Tuning a nanobody against a DUF6292 family protein

The starting design is a 118-residue nanobody that sits mainly on the strands of a DUF6292 family protein from Streptomycetaceae, with CDR3 making most of the contact. The structures and effects described here come from a structure prediction model, so real binding may differ.

Target (possibly one domain of the protein): MERLPHEPYINAVISAITAAGHSVGPDTFTQYATHDGEVTLLEAFLDLGGDPHGATSGPGRAGLVWCQTTGWLRGAYYGRGQLGSLDDVFAGHCVLPTPASVAASVREPGGRPRTAAEDTAPAQGPLPTEITAALDQGDMTEDLAARLAAYWPQPH

Starting nanobody: QVQLQESGGGLVQAGGSLRLSCAASGTIYSINAMGWYRQAPGKERELVAGITRDGTTEYADSVKSRFTISRDNAKNTVYLQMNSLKPEDTAVYYCAAGFADFRLWIYWGQGTQVTVSS

This is the structural model for those sequences.
């Protein structure tokens, strides 16, 4: 069964957000984009619900963006693919923040300083084929690949 | 973090032309899509044109054949050539950038005013 290299991680993040009591909206997507061998992108966008009547407490809707080169970014979401100014979600040097760390960031009030995050421990053993293919094309570092692999099912 | 700087806006008579430029700086390696939105007074912001690094383009129907988007990847600069301008083209034009394609726009310029007099 083919999956995108980062899809199990992104699904784990969505599950953590949902378990924390927040909604993930219909504009959410995960994609792997390759452009004539020049730029390759592992991307995810999480459409976070908001209170449409909560104008006094910040934006009524937010979005989270993940990319292999930027990590997690957050901004106000105006619908139809339009995000406002993006800020880093986390302070410090995380390669791949745990799903729990990302879910905790959703609970923070808007405008707060970046939170610290736990990094995902790298998997031991052989990498899934989808990750090896992306690594062989130069689409991610070995360190990121090993951490993304932690979210893939492991054989016995 | 990416910064987008627009230039080239101004006042022009109907039928005239303008060329907008937008230079990207910062961590631009992750940016594949660049383009232009516009917002007229009392209207929602709308996509005008977009372009990817490999030259794939998209245009709003209202500007098709009159506007041309182009891109200089070496300078990380996108251009919007606007010909046969109409008063209806009057708006603030915003440069925008996205990671992959035209589905998500994540960086925005400050906007540049284009005014087309009749």
């Amino acid at each position: 069964m083919e999956r995108l290299p980062h899809e199990p991680y992104i699904n784990a993040v969505i599950s953590a957000i949902t378990a924390a009591g927040h909604s993930v909206g219909p504009d959410t997507f995960t994609q792997y984009a390759t452009h004539d061998g020049e730029v390759t992108l592992l991307e995810a966008f999480l459409d976070l619900g908001g209170d449409p009547h909560g104008a006094t407490s910040g934006p009524g809707r937010a979005g989270l963006v993940w990319c292999q080169t930027t990590g997690w970014l957050r901004g106000a979401y105006y619908g139809r693919g339009q995000l406002g100014s993006l800020d880093d979600v986390f302070a410090g040097h995380c390669v791949l923040p745990t799903p729990a760390s990302v879910a905790a960031s959703v609970r923070e009030p808007g405008g707060r300083p970046r939170t610290a995050a736990e990094d995902t421990a790298p998997a031991q053993g052989p990498l899934p084929t989808e990750i090896t293919a992306a690594l062989d094309q130069g689409d991610m570092t070995e360190d990121l690949a090993a951490r993304l692999a932690a979210y893939w099912p492991q054989p016995h | 973090q990416v910064q987008l700087q627009e230039s080239g806006g101004g006042l022009v008579q109907a039928g005239g032309s303008l060329r907008l430029s937008c230079a990207a700086s910062g961590t631009i390696y992750s940016i594949n899509a660049m383009g232009w939105y516009r917002q007229a007074p009392g209207k929602e912001r709308e996509l005008v044109a977009g372009i990817t690094r490999d030259g794939t383009t998209e245009y709003a129907d209202s500007v098709k054949s009159r506007f041309t988007i182009s891109r200089d990847n070496a300078k990380n600069t996108v251009y919007l050539q606007m010909n046969s301008l109409k008063p209806e083209d009057t708006a603030v034009y915003y440069c925008a950038a996205g990671f992959a394609d035209f589905r998500l726009w994540i960086y925005w310029g400050q906007g540049t005013q284009v005014t087309v007099s009749s």

Numbering runs sequentially along each chain, without an antibody scheme. In CDR3, F99 lies against target L41, E43, V65, C67 and T70, while L104 rests on target F29, F45, V65, G81 and L83. The backbone of W105 hydrogen bonds to that of target G81 and L83, and I106 meets target L86. CDR1 reaches target H35 and T69, and framework Y37 and W108 flank target Q82. Each step mutates the incumbent, the best design up to that point.

Following N32T/L104R, the complex shows severely impaired predicted binding. N32 had hydrogen bonded to target H35 and L104 had covered a hydrophobic patch, but the variant cannot be placed reliably. Putting a charged arginine among phenylalanines is a plausible cause, although the two mutations are not separated.

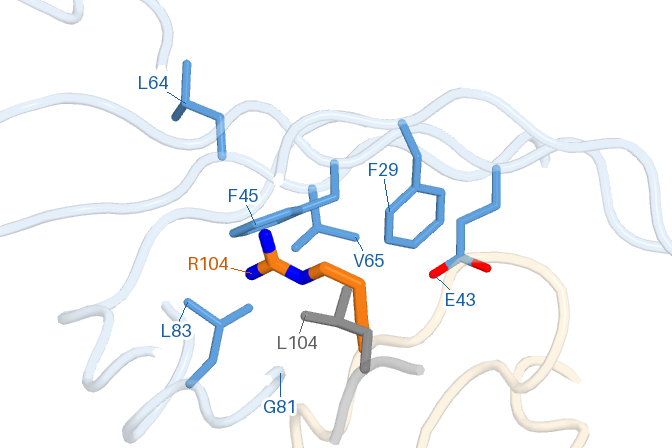
L104R laid onto the earlier pose near target F29, F45 and L83, with the old side chain gray, the new one orange and target residues blue. Dashes in these pictures mark polar contacts in a single prediction; a bond that most other predictions lack is treated as absent in the text.

T52I/F99W, in CDR2 and CDR3, strengthens predicted binding and becomes the incumbent. Position 52 has no steady contact either way. W99 keeps target L41, E43, V65 and C67, trades T70 for L73 and adds a backbone hydrogen bond to H35. Binder Y29 leaves target T69 and binder N32 loses its hydrogen bond, but a like-charge approach between binder D54 and target D36 also disappears. The larger ring probably fills the site better, though the credit belongs to the pair.

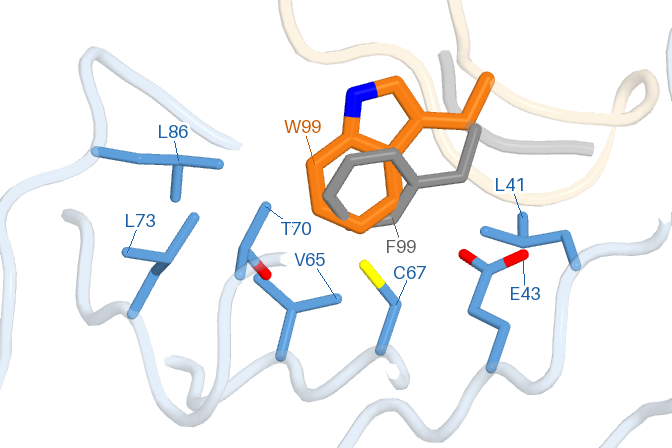
F99W among target L41, E43, V65, C67 and L73.

With S30N, predicted binding comes out about equal to the incumbent's, which stays. S30 only grazed target H35, whereas the asparagine hydrogen bonds to target T69, and the lost Y29 and N32 interactions return. Polar contacts at this edge may merely replace bonds to water.

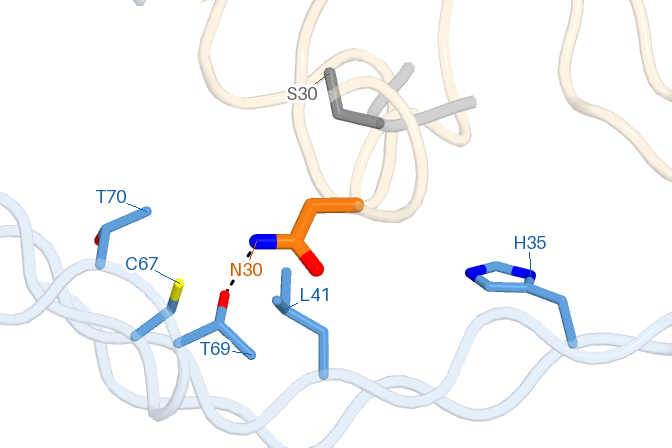
S30N near target H35 and T69.

It would seem that D101G/I106L leaves predicted affinity far lower. D101 had hydrogen bonded to target Q31, and I106 had touched target L86; the variant has no dependable pose. Glycine removes that side-chain bond and may loosen CDR3, but this step cannot apportion blame.

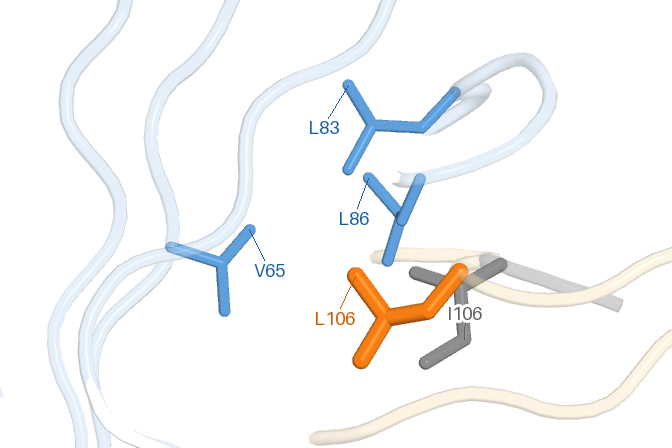
I106L beside target V65, L83 and L86.

Following I31S/W99M, modelled binding is heavily impaired. Position 31 gives up a faint contact with target H35, and methionine retains only target E43 and V65 from the tryptophan's site. The pose shifts, bringing binder A100 onto target F29 and taking binder Y37 off target Q82. A slim, flexible chain likely fills the space poorly, though I31S may contribute.

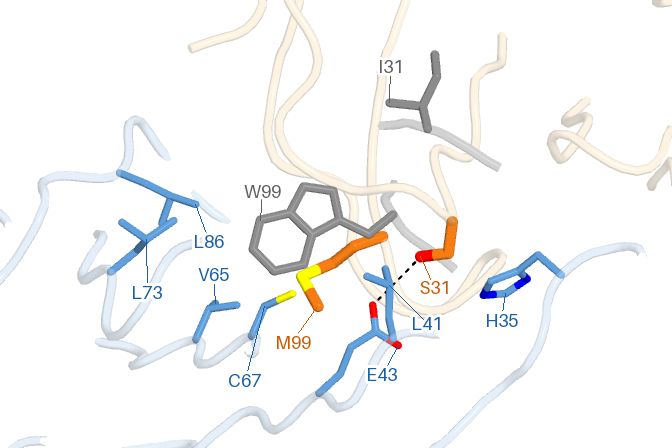
W99M/I31S with target H35, L41, E43, V65 and L73.

W99Y/D101N, both in CDR3, greatly weakens predicted binding. No trustworthy pose remains to show what replaces the tryptophan's contacts or the aspartate's bond to target Q31. One mutation shrinks the ring and adds a hydroxyl, the other removes a charge, and either could matter.

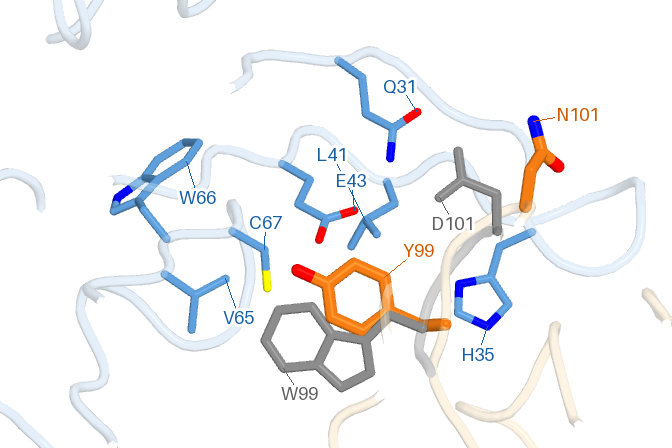
W99Y/D101N laid onto the earlier pose near target Q31, H35, L41 and V65.

With L104V, computed binding comes out far weaker than the incumbent's. Leucine had lain against target F29, F45, G81 and L83, and with valine the model finds no convincing placement. Valine is hydrophobic too, so its shorter reach and branching next to the backbone are the likely problems.

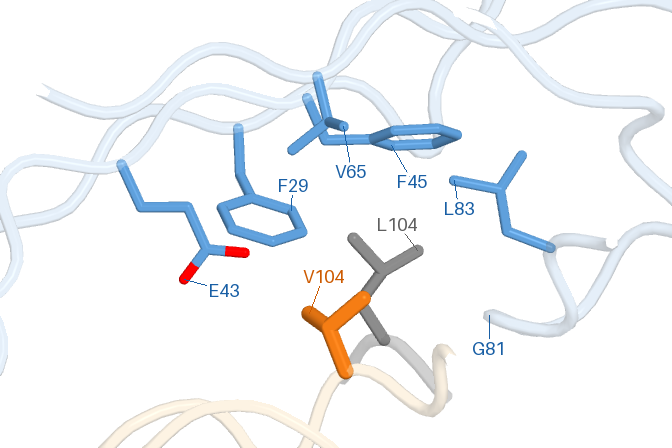
L104V laid onto the earlier pose near target F29, F45 and L83.

It would seem that S30Y/R53K leaves predicted affinity about where it was, and neither is kept. Y30 gains contact with target V39 and T69. K53 preserves the arginine's salt bridge to target D36 but loses its packing there. These changes may cancel, or both may count for little.

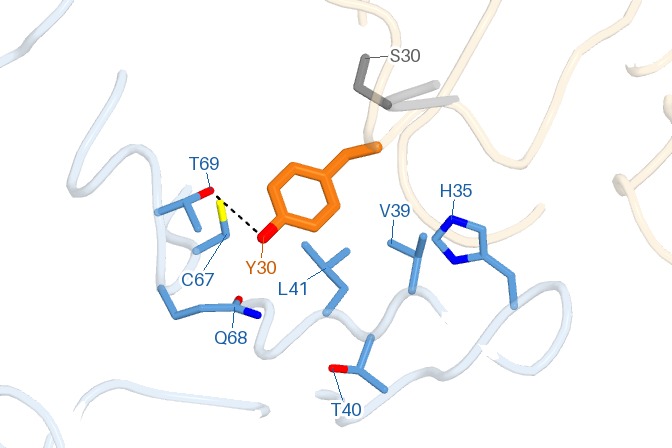
S30Y near target H35, V39 and T69.

Following I106Y, the complex shows impaired predicted binding. Isoleucine touched target L86, while tyrosine also reaches V65 and L83 and hydrogen bonds to E43. The added contacts do not explain the loss; perhaps fitting the ring or burying its hydroxyl costs more than they return.

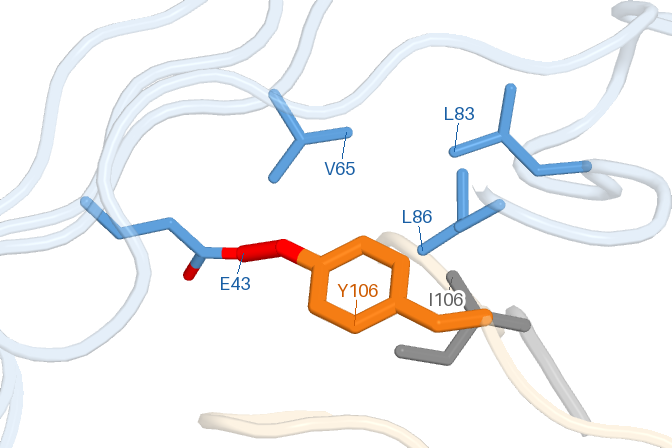
I106Y with target E43, V65, L83 and L86.

The CDR3 mutation L104Y sharply weakens predicted binding. Leucine's contacts with target F29, F45, G81 and L83 give way to an uncertain pose. Since smaller valine also fares badly, the patch appears selective about shape.

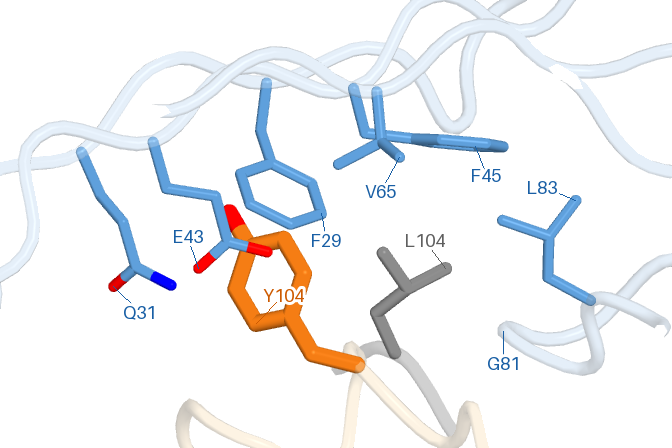
L104Y laid onto the earlier pose near target F29, F45, V65 and L83.

With W99F/D101S, predicted binding comes out far below the incumbent's, and the complex is too uncertain to read. Phenylalanine at 99 was compatible with the starting pose, so suspicion falls on losing D101 and its bond to target Q31. That remains an inference, since the tryptophan goes too.

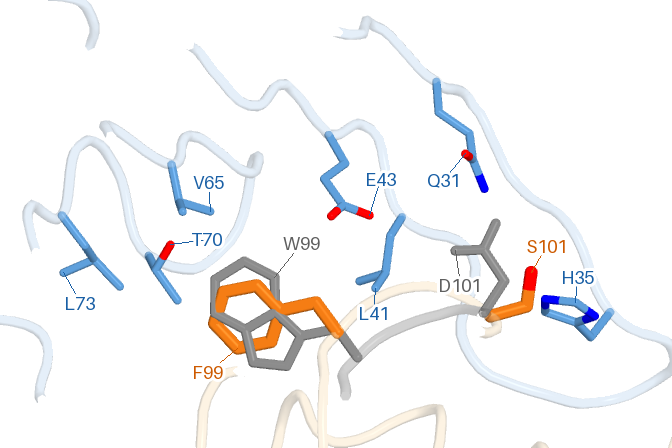
W99F/D101S with target Q31, H35, L41 and V65.

It would seem that S30T leaves predicted affinity essentially unchanged, so serine stays. The marginal contact with target H35 fades and nothing steady replaces it, suggesting that it contributes little.

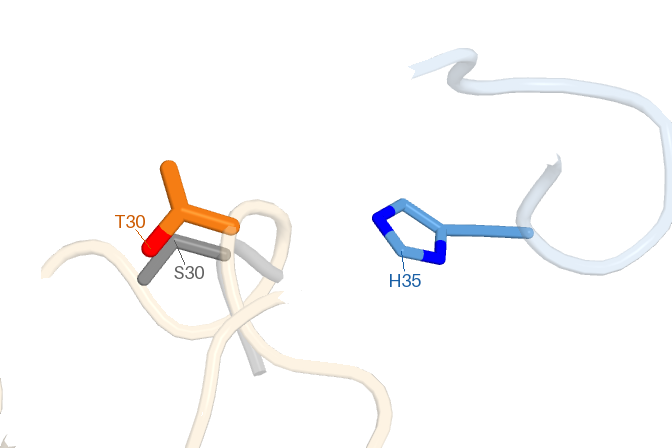
S30T near target H35.

Following Y29N, modelled binding is about the same, and the incumbent stands. Tyrosine had only brushed target H35 and V39, and asparagine makes no lasting contact. Binder N32 recovers its hydrogen bond to target H35, again without evident benefit.

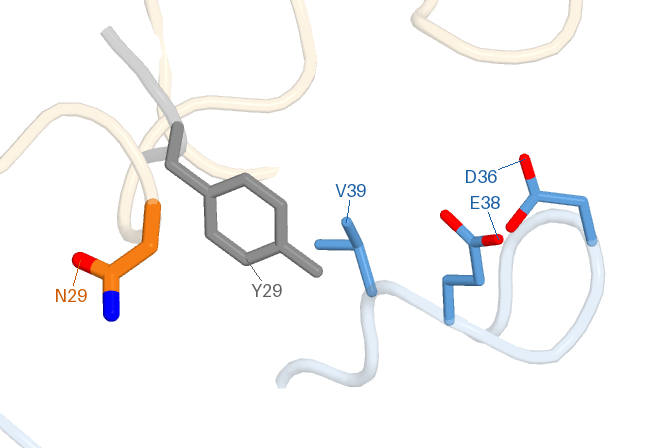
Y29N near target D36, E38 and V39.

N32G, in CDR1, strengthens predicted binding and is carried forward. Asparagine had rested against target H35, which glycine hardly reaches. Less contact does not itself explain a gain, but glycine may relieve crowding or allow a more comfortable backbone conformation.

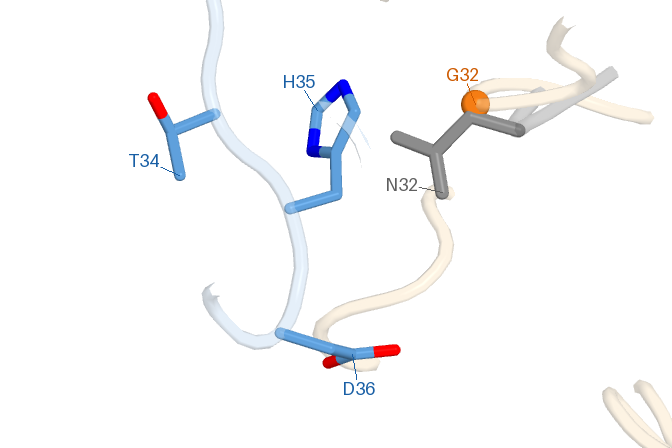
N32G beside target T34, H35 and D36.

With Y29K, predicted binding comes out level with the new incumbent's, and the mutation is dropped. Tyrosine's glancing contacts with target C67 and T69 become an equally faint one with V39. Position 29 appears too peripheral for its chemistry to matter much.

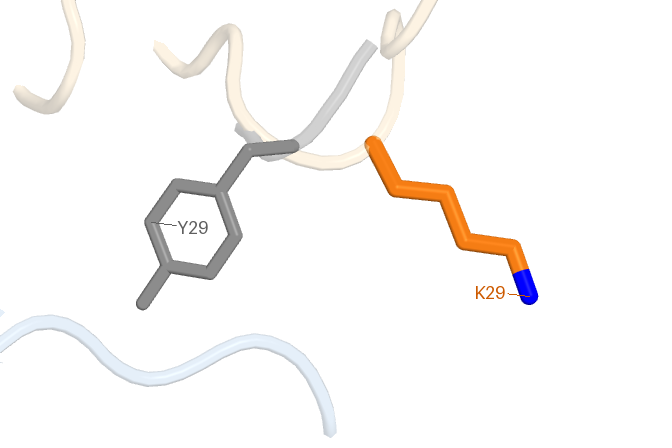
Y29K with the old binder laid onto the new pose and no target residue close enough to draw.

It would seem that I106L leaves predicted affinity higher, making this the incumbent. Leucine keeps target L86 and adds V65 and L83. Binder W99 gains target T70, while binder L104 loses target L83. Branching farther from the backbone probably lets leucine reach this hydrophobic surface without tyrosine's bulk or hydroxyl. The result also points to D101G as the trouble in the earlier pair, although the background has since changed.

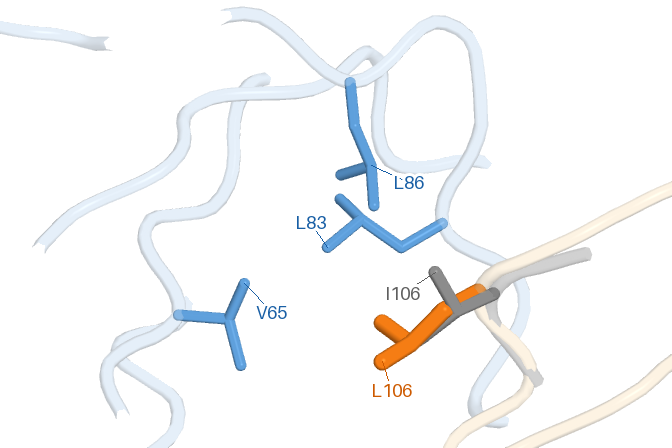
I106L against target V65, L83 and L86.

Following W105T, predicted binding is drastically impaired and no reliable pose survives. W105 had bonded to target G81 and L83 through its backbone, which threonine could also do, so the contacts do not explain this. The indole may help hold CDR3 in the shape needed for that pairing.

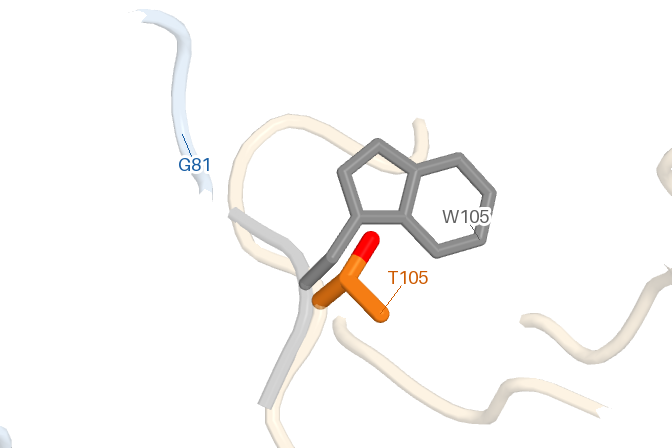
W105T beside target G81.

W99F/L104R, both in CDR3, strongly weakens predicted binding. W99 had covered target L41, E43, V65, W66, C67, T70 and L73, and L104 had covered target F29, F45, V65 and G81. The variant cannot be positioned with confidence. Arginine on the hydrophobic patch is again a likely culprit, though it is never tested alone.

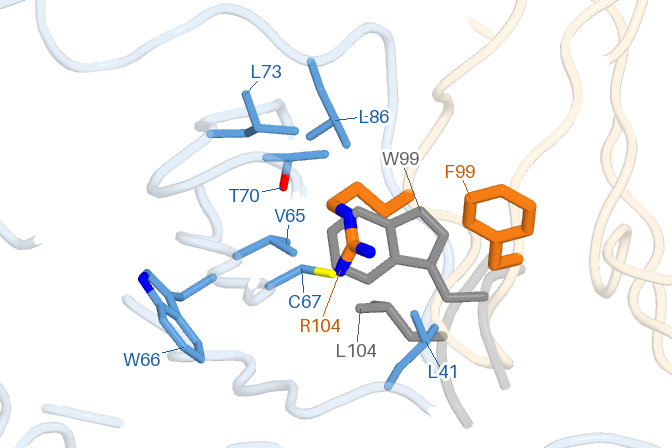
W99F/L104R with target L41, V65, W66, C67 and L73 drawn.

The best design overall carries N32G/T52I/F99W/I106L. Its predicted binding is far better than the start's, and its interface is modelled with confidence.

Final nanobody: QVQLQESGGGLVQAGGSLRLSCAASGTIYSIGAMGWYRQAPGKERELVAGIIRDGTTEYADSVKSRFTISRDNAKNTVYLQMNSLKPEDTAVYYCAAGWADFRLWLYWGQGTQVTVSS

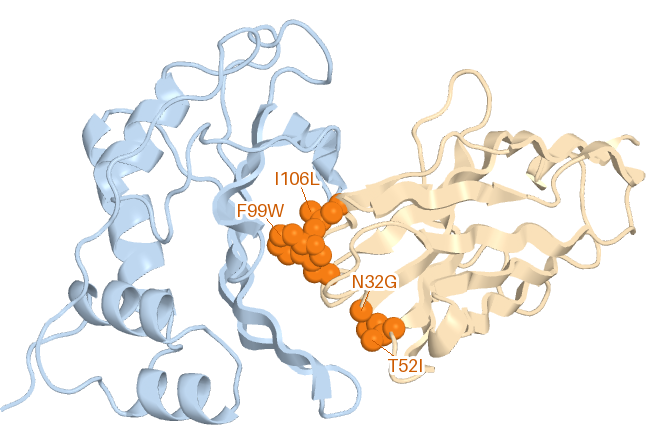
The whole final complex, with the target pale blue, the binder pale orange and side chains that differ from the start as orange spheres.

What the predictions favor against this target is a closely fitted, hydrophobic CDR3. They favor tryptophan at 99 over the target surface around L41, V65 and L73, though it is only ever changed alongside another residue. They favor leucine at 104 against target F29 and F45, and leucine at 106 against target V65, L83 and L86. Between these, W105 supplies backbone pairing with target G81 and L83, while framework Y37, R45 and W108 engage target Q82. Glycine is preferred to asparagine at binder 32, and D101 is prudent to keep, since every pair that replaces it fares badly.

The predictions argue against valine, tyrosine and probably arginine at binder 104, threonine at 105 and tyrosine at 106. Binder positions 29 and 30 tolerate varied side chains, but adding contacts along that edge brings no clear predicted gain.